Nanobody design against an archaeal SRP54 helical bundle

The starting design was a 125-residue nanobody that rested all three CDR loops on its target, an archaeal signal recognition particle SRP54 helical bundle domain-containing protein. All structures and binding outcomes here are computational predictions, not measured results. Numbering is sequential along each chain and follows no antibody scheme.

Target: MALEGLSRGIFRSLGFLRSKRRLDEDELKEMTKSLRRALQEADFNVRQTKEIVERLEDRMREEEPRPGLDLQTHAMNILYMELV

Starting design: QVQLVESGGGLVQAGGSLRLACIASGRTSSIPIMAWFRQAPGKEREFVAAIGLTRGITYYGESVKGRFTISRDNAKNTVYLQMNRLKPEDTAVYFCAAVKYVGIRVSDEGDYDFWGQGTQVTVSS

The binder's CDR2 wrapped the target's E62, at the end of a helix, in backbone hydrogen bonds, while P32 and I33 of CDR1 lay against target R61 and E62. CDR3 spanned two target loops, R21 to D24 and E64 to R66, with its V102 against target L23, M60 and R61. Each trial altered the working design, meaning the best so far.

Trial 1 changed P to S at position 32, in CDR1, and the model saw an essentially unchanged partner for the target. Serine lay against target R61 as proline had, suggesting that the ring was dispensable. A salt bridge from binder R55 to target E63 disappeared without evident cost. The working design stayed as it was.

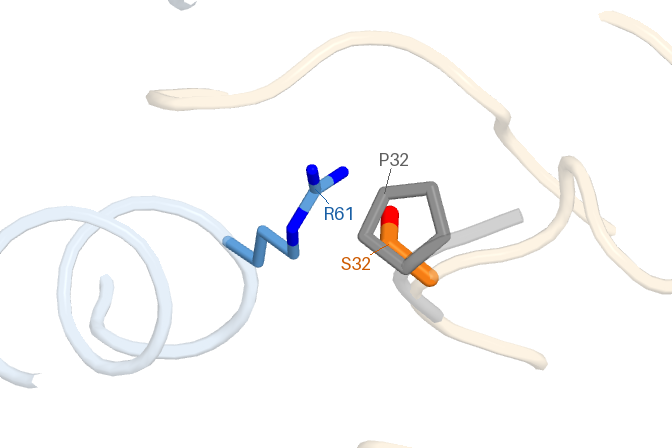
P to S at position 32 beside target R61, with the old side chain gray, the new one orange and target residues blue. Each close-up shows one of several predicted models, with close polar atoms joined by dashes; the discussion ignores those that don't recur across predictions.

Trial 2 changed V to E at position 102, R to Y at position 105 and D to W at position 111, all in CDR3. Against the working design, the variant lost heavily on predicted affinity and could not be placed reliably. It put a charge where valine had met target L23 and M60, and removed the acid paired with target R21. Either could have hurt, and the set was dropped.

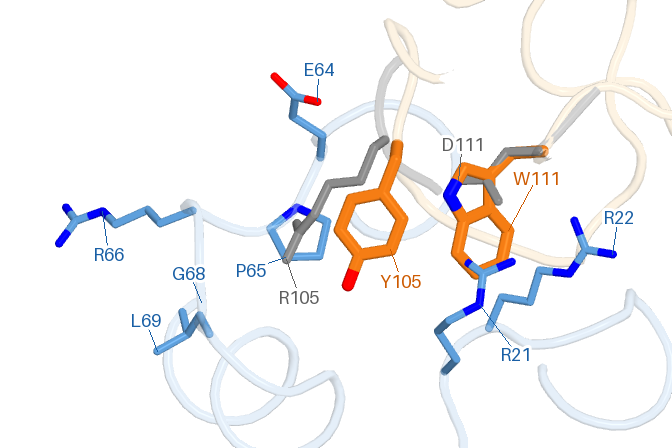
R to Y at position 105 and D to W at position 111, laid onto the earlier pose near target R21, R22 and E64 to R66.

Trial 3 changed D to E at position 111 alone, and predicted binding went up. Aspartate had formed a salt bridge with target R21, whereas glutamate, one carbon longer, bridged both R21 and R22. That reach probably explained the gain, although binder R105 also acquired a salt bridge to target E64 and R55 lost its bridge to target E63. This became the working design.

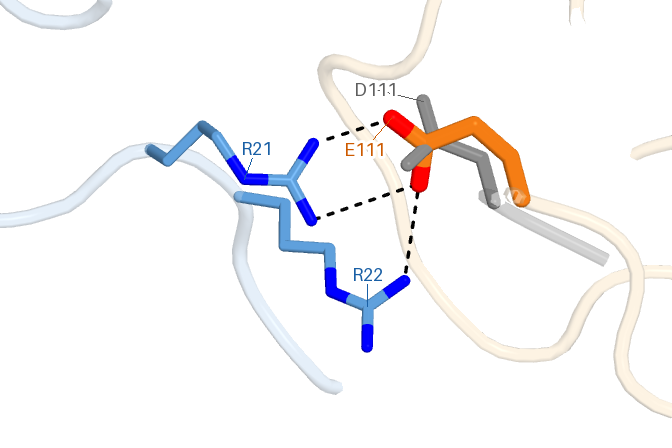
D to E at position 111 beside target R21 and R22.

Trial 4 changed R to Y at position 105, and computed affinity was about the same. Tyrosine gave up the salt bridge to target E64 and a hydrogen bond to the P65 backbone, and lay against target P65 and P67. Aromatic rings pack well on proline, which may have offset the loss. Arginine was retained.

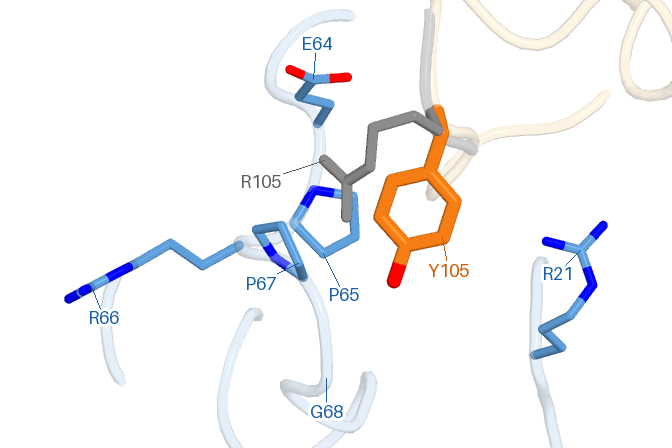
R to Y at position 105 near target E64, P65 and P67.

Trial 5 changed T to K at position 54, in CDR2, and I to R at position 104, in CDR3. Modelled binding seemed weaker than for the working design. The lysine added a salt bridge to target D58, but binder I57 lost its hold on target E62. Position 104 exchanged contact with target R22 for R21, bringing positive charge to a basic loop. Either effect might have outweighed the new bridge, and neither change was kept.

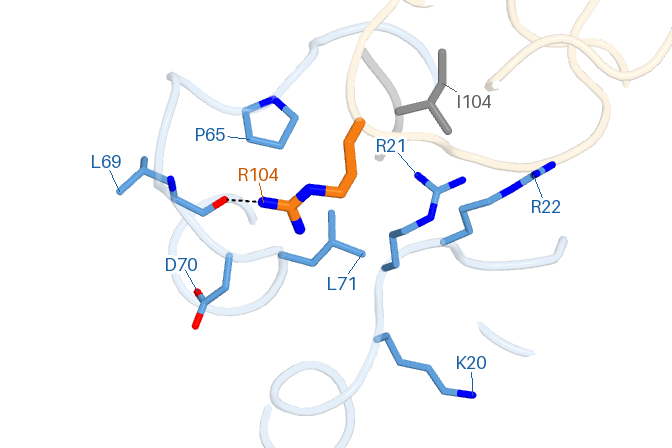
I to R at position 104 beside target K20, R21 and R22.

Trial 6 changed R to S at position 55, in CDR2, which gave the target a looser predicted partner. Arginine had covered target D58, R59 and E62, despite sharing a charge with R59. Serine hydrogen-bonded to E62 but lost that packing, and binder G56 and I57 lost their backbone bonds to E62. A larger side chain appeared to support the loop, so arginine stayed.

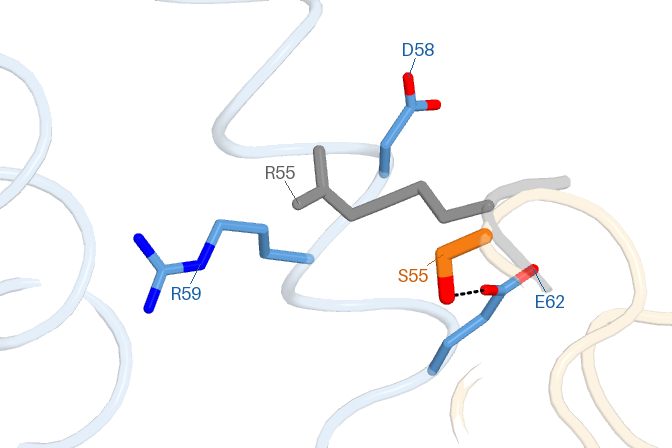
R to S at position 55 beside target D58, R59 and E62.

Trial 7 changed V to N at position 102 and G to L at position 103, and the variant lost by a wide margin on computed affinity. Asparagine still touched target L23, but the backbone pairing with it and the packing on M60 and R61 were gone. Where glycine had only grazed the target, leucine met R61, E62 and E64, while binder I57 let go of E62. Polarity at 102 or bulk at 103 may have unseated the loops. Both were discarded.

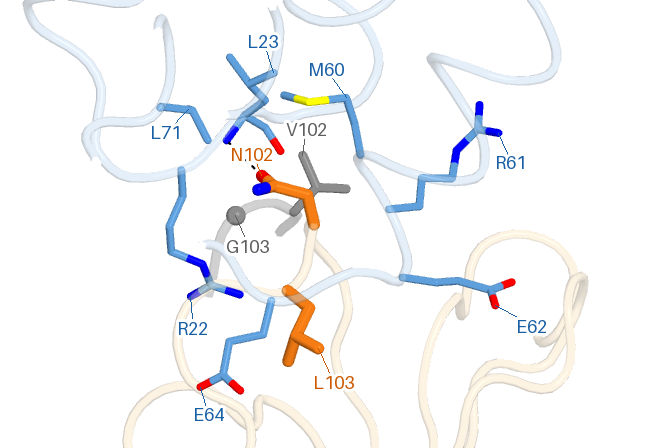
V to N at position 102 and G to L at position 103 among target L23, M60, R61, E62 and E64.

Trial 8 changed I to K at position 57, in CDR2, and Y to M at position 101, in CDR3. Predicted binding rose. Lysine kept isoleucine's contacts with target E62 and E63 without adding a salt bridge, and methionine lay along target R22, L23 and D24 as tyrosine had. Binder V102 now reached target L28 and R105 regained P65, though I104 left R22. Flexible methionine may have let CDR3 settle, but neither change was tested alone. Both entered the working design.

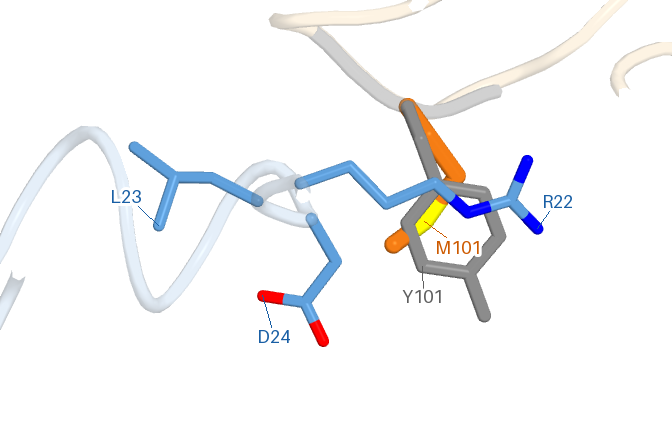
Y to M at position 101 along target R22, L23 and D24.

Trial 9 changed S to Y at position 30, P to S at position 32 and G to S at position 103. Expected affinity was reduced. Tyrosine packed on target E25, S32 kept R61, and S103 gained hydrogen bonds to target M60 and H74. However, binder L53 lost its backbone bond to target E62 and V102 left L28. The added contacts perhaps displaced more useful ones, and none of the changes was kept.

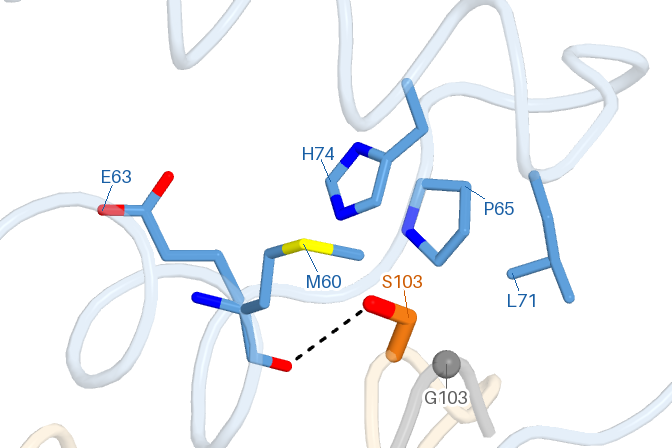
G to S at position 103 near target M60, P65 and H74.

Trial 10 changed I to R at position 33, in CDR1, and modelled binding appeared weaker. Arginine still packed on target E62 and added hydrogen bonds to the backbone of R61 and E62, but formed no salt bridge. Binder R105 also slipped off target P65. Enclosing an unpaired charge may have cost more than those bonds returned, and isoleucine remained.

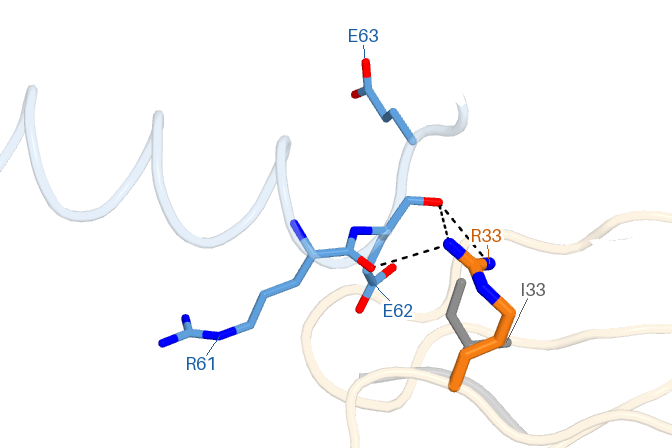
I to R at position 33 beside target R61, E62 and E63.

Trial 11 changed R to I at position 55, K back to I at position 57 and V to I at position 102. The model made this a tighter partner for the target, although all three positions touched the same residues as before. I55 covered target D58, R59 and E62 without placing a like charge beside R59, and I102 offered slightly more hydrophobic bulk to target L23, L28 and M60. Both were plausible, unseparated contributions. All three changes were carried forward.

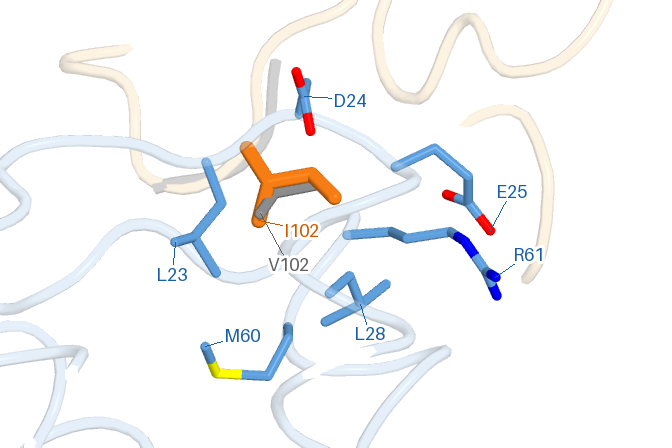
V to I at position 102 among target L23, L28, M60 and R61.

Trial 12 changed I to M at position 55 and G to R at position 56, and the variant fell behind the working design on predicted affinity. Methionine preserved the packing on target D58, R59 and E62, and both positions kept their backbone bonds to E62. The contacts did not explain the decline, though the turn may have needed glycine's backbone freedom. Neither change was adopted.

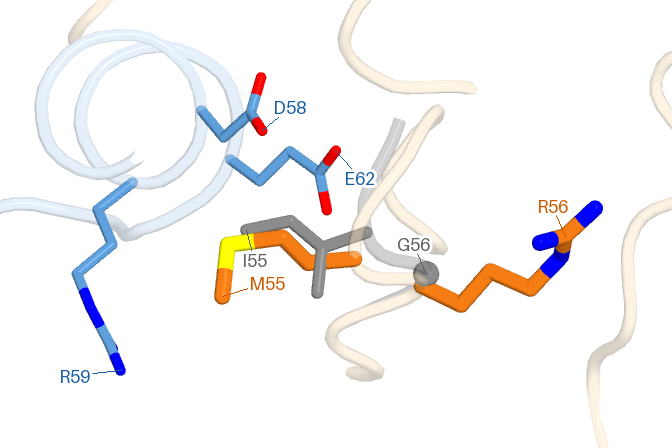
I to M at position 55 and G to R at position 56 near target D58, R59 and E62.

Trial 13 changed R to K at position 105, and computed binding stayed flat. Lysine only brushed target E64, giving up both the salt bridge and the contacts with P65. As with tyrosine earlier, this suggested that arginine's interactions contributed little overall. The working design was left unchanged.

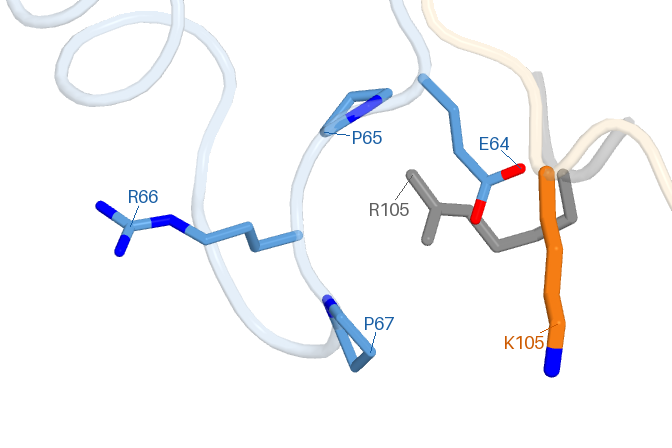
R to K at position 105 near target E64 to P67.

Trial 14 changed Y to S at position 59, in CDR2, and M to F at position 101. Predicted affinity declined. Tyrosine had hydrogen-bonded to the backbone of target E62 and E64 and packed on E64, whereas serine made no lasting contact. Binder I33 and V106 also lost packing. Phenylalanine kept methionine's contacts with target R22 to D24, so position 59 was the likelier cause. The pair was dropped.

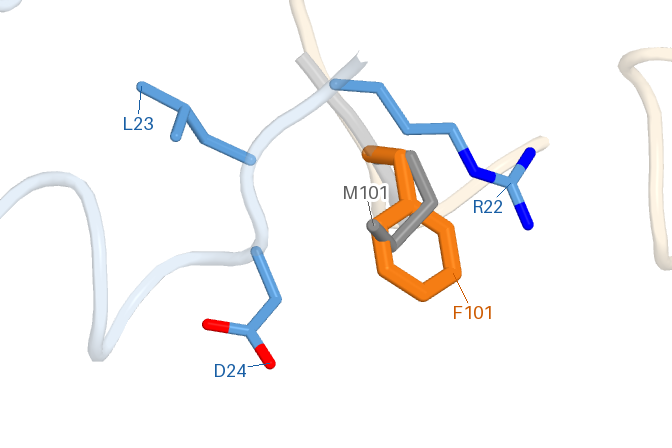
M to F at position 101 along target R22, L23 and D24.

Trial 15 changed L to I at position 53 and Y to F at position 59, and modelled binding looked weaker than the working design's. I53 preserved the backbone bond to target E62. Phenylalanine, lacking tyrosine's hydroxyl, lost both hydrogen bonds and hardly met target E62 or E64. This pointed to the hydroxyl, without clearing the change at 53. Neither was kept.

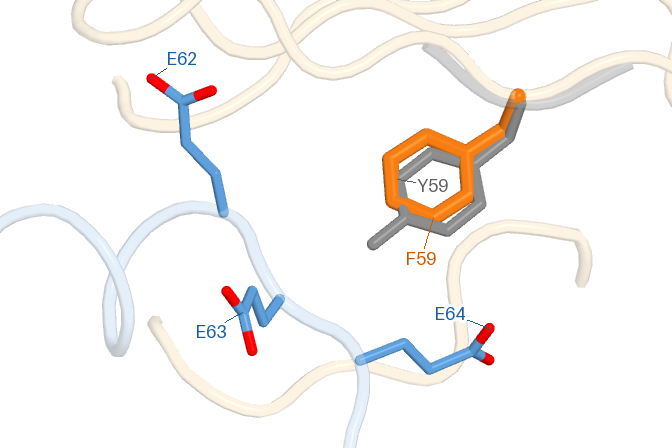
Y to F at position 59 beside target E62, E63 and E64.

Trial 16 changed G to F at position 52, I to D at position 102 and R to K at position 105. The target was predicted to find this a far looser partner, and no dependable pose emerged. Lysine at 105 had been tolerated alone. Suspicion therefore fell on a large ring replacing glycine near target E62, or on a charge facing target L23, L28 and M60. The variant was set aside.

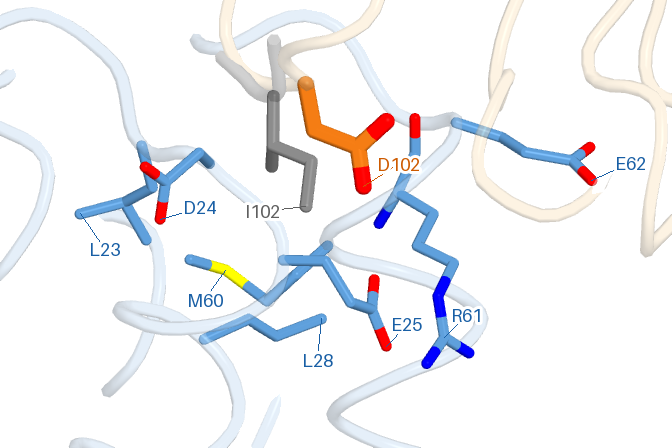
I to D at position 102, laid onto the earlier pose among target L23, L28, M60 and R61.

Trial 17 changed Y to P at position 59 alone, and the variant lost on computed affinity. Proline had no stable contact with the target, and binder R105 lost its salt bridge and V106 its packing at target E64. Tyrosine seemed to hold that target loop against CDR3, though proline might also have distorted the binder's strand. Tyrosine stayed.

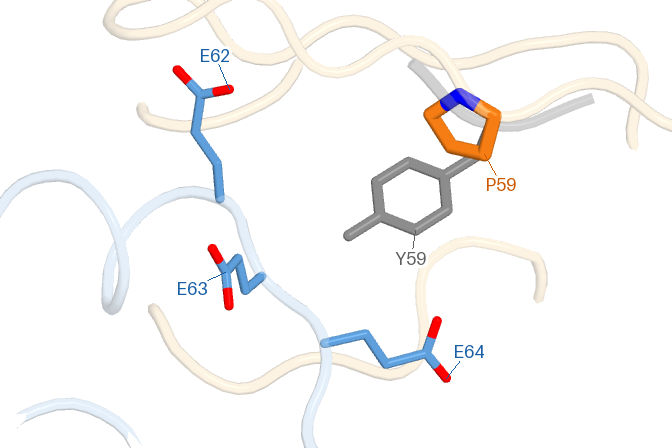
Y to P at position 59 beside target E62, E63 and E64.

Trial 18 changed I to K at position 33, Y to K at position 59 and I to R at position 102. Predicted binding went sharply down, with no trustworthy placement on the target. Long cations replaced the side chains that had met target E62, E64 and the L23 patch. Acidic neighbours apparently could not compensate for lost fit, although blame could not be divided. None was kept.

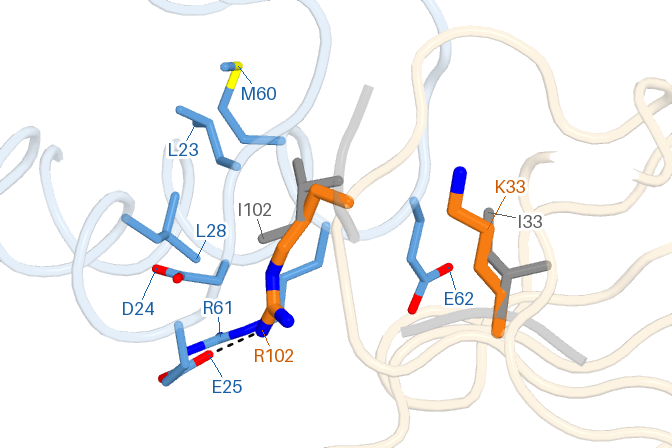
I to R at position 102 and I to K at position 33, laid onto the earlier pose near target L23, M60, R61 and E62.

Trial 19 changed I to G at position 33, and expected affinity was reduced. Glycine had no side chain to pack on target E62, and binder E111 lost a backbone bond to target R22. Taken with the arginine result, this suggested that position 33 needed a moderately sized nonpolar group. The change was dropped.

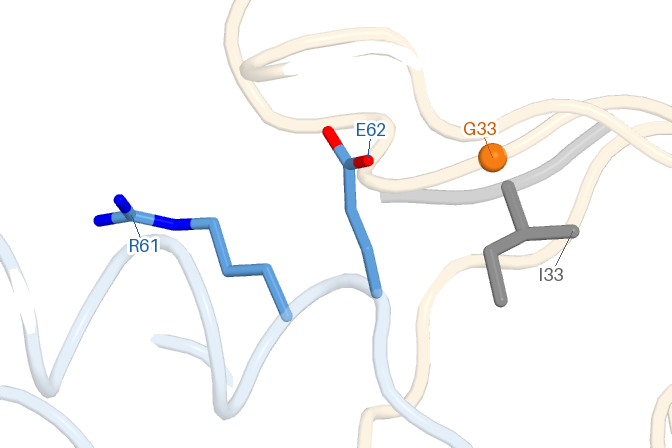
I to G at position 33 beside target R61 and E62.

The best design overall came from trial 11. It had a confidently modelled interface and was predicted to bind far better than the start. It differed by R to I at position 55, Y to M at position 101, V to I at position 102 and D to E at position 111.

Final design: QVQLVESGGGLVQAGGSLRLACIASGRTSSIPIMAWFRQAPGKEREFVAAIGLTIGITYYGESVKGRFTISRDNAKNTVYLQMNRLKPEDTAVYFCAAVKMIGIRVSDEGEYDFWGQGTQVTVSS

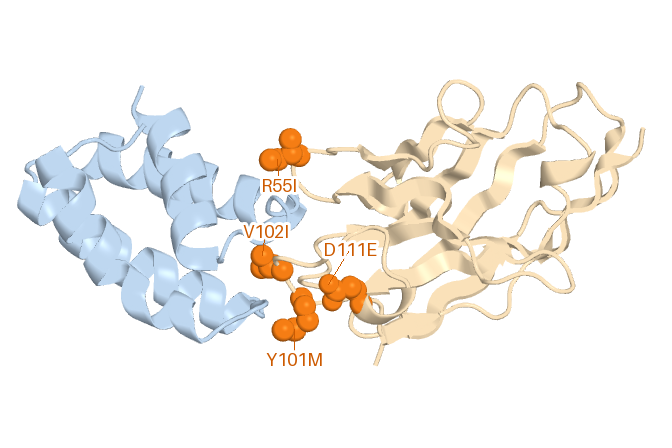
The whole final complex, with the target pale blue, the binder pale orange and side chains that differ from the start as orange spheres.

For this target, the predictions favor a CDR2 backbone that surrounds target E62 at binder positions 53 to 57, supported by isoleucine at 33 and tyrosine, with its hydroxyl, at 59. They favor glutamate at binder position 111 to reach target R21 and R22, the only gain traced to a single change. Isoleucine at 55, methionine at 101 and isoleucine at 102 arrived in favorable combinations, the last facing target L23, L28 and M60. Binder positions 32 and 105 tolerated the single substitutions tried.

The predictions argue against serine at binder position 55, glycine or arginine at 33, and replacing Y59. Every variant with a polar or charged residue at 102 fared far worse, and every one that replaced glycine at 52, 56 or 103 also lost ground, although always alongside other changes. Extra hydrogen bonds or salt bridges brought no predicted benefit when CDR2's backbone hold on target E62 loosened.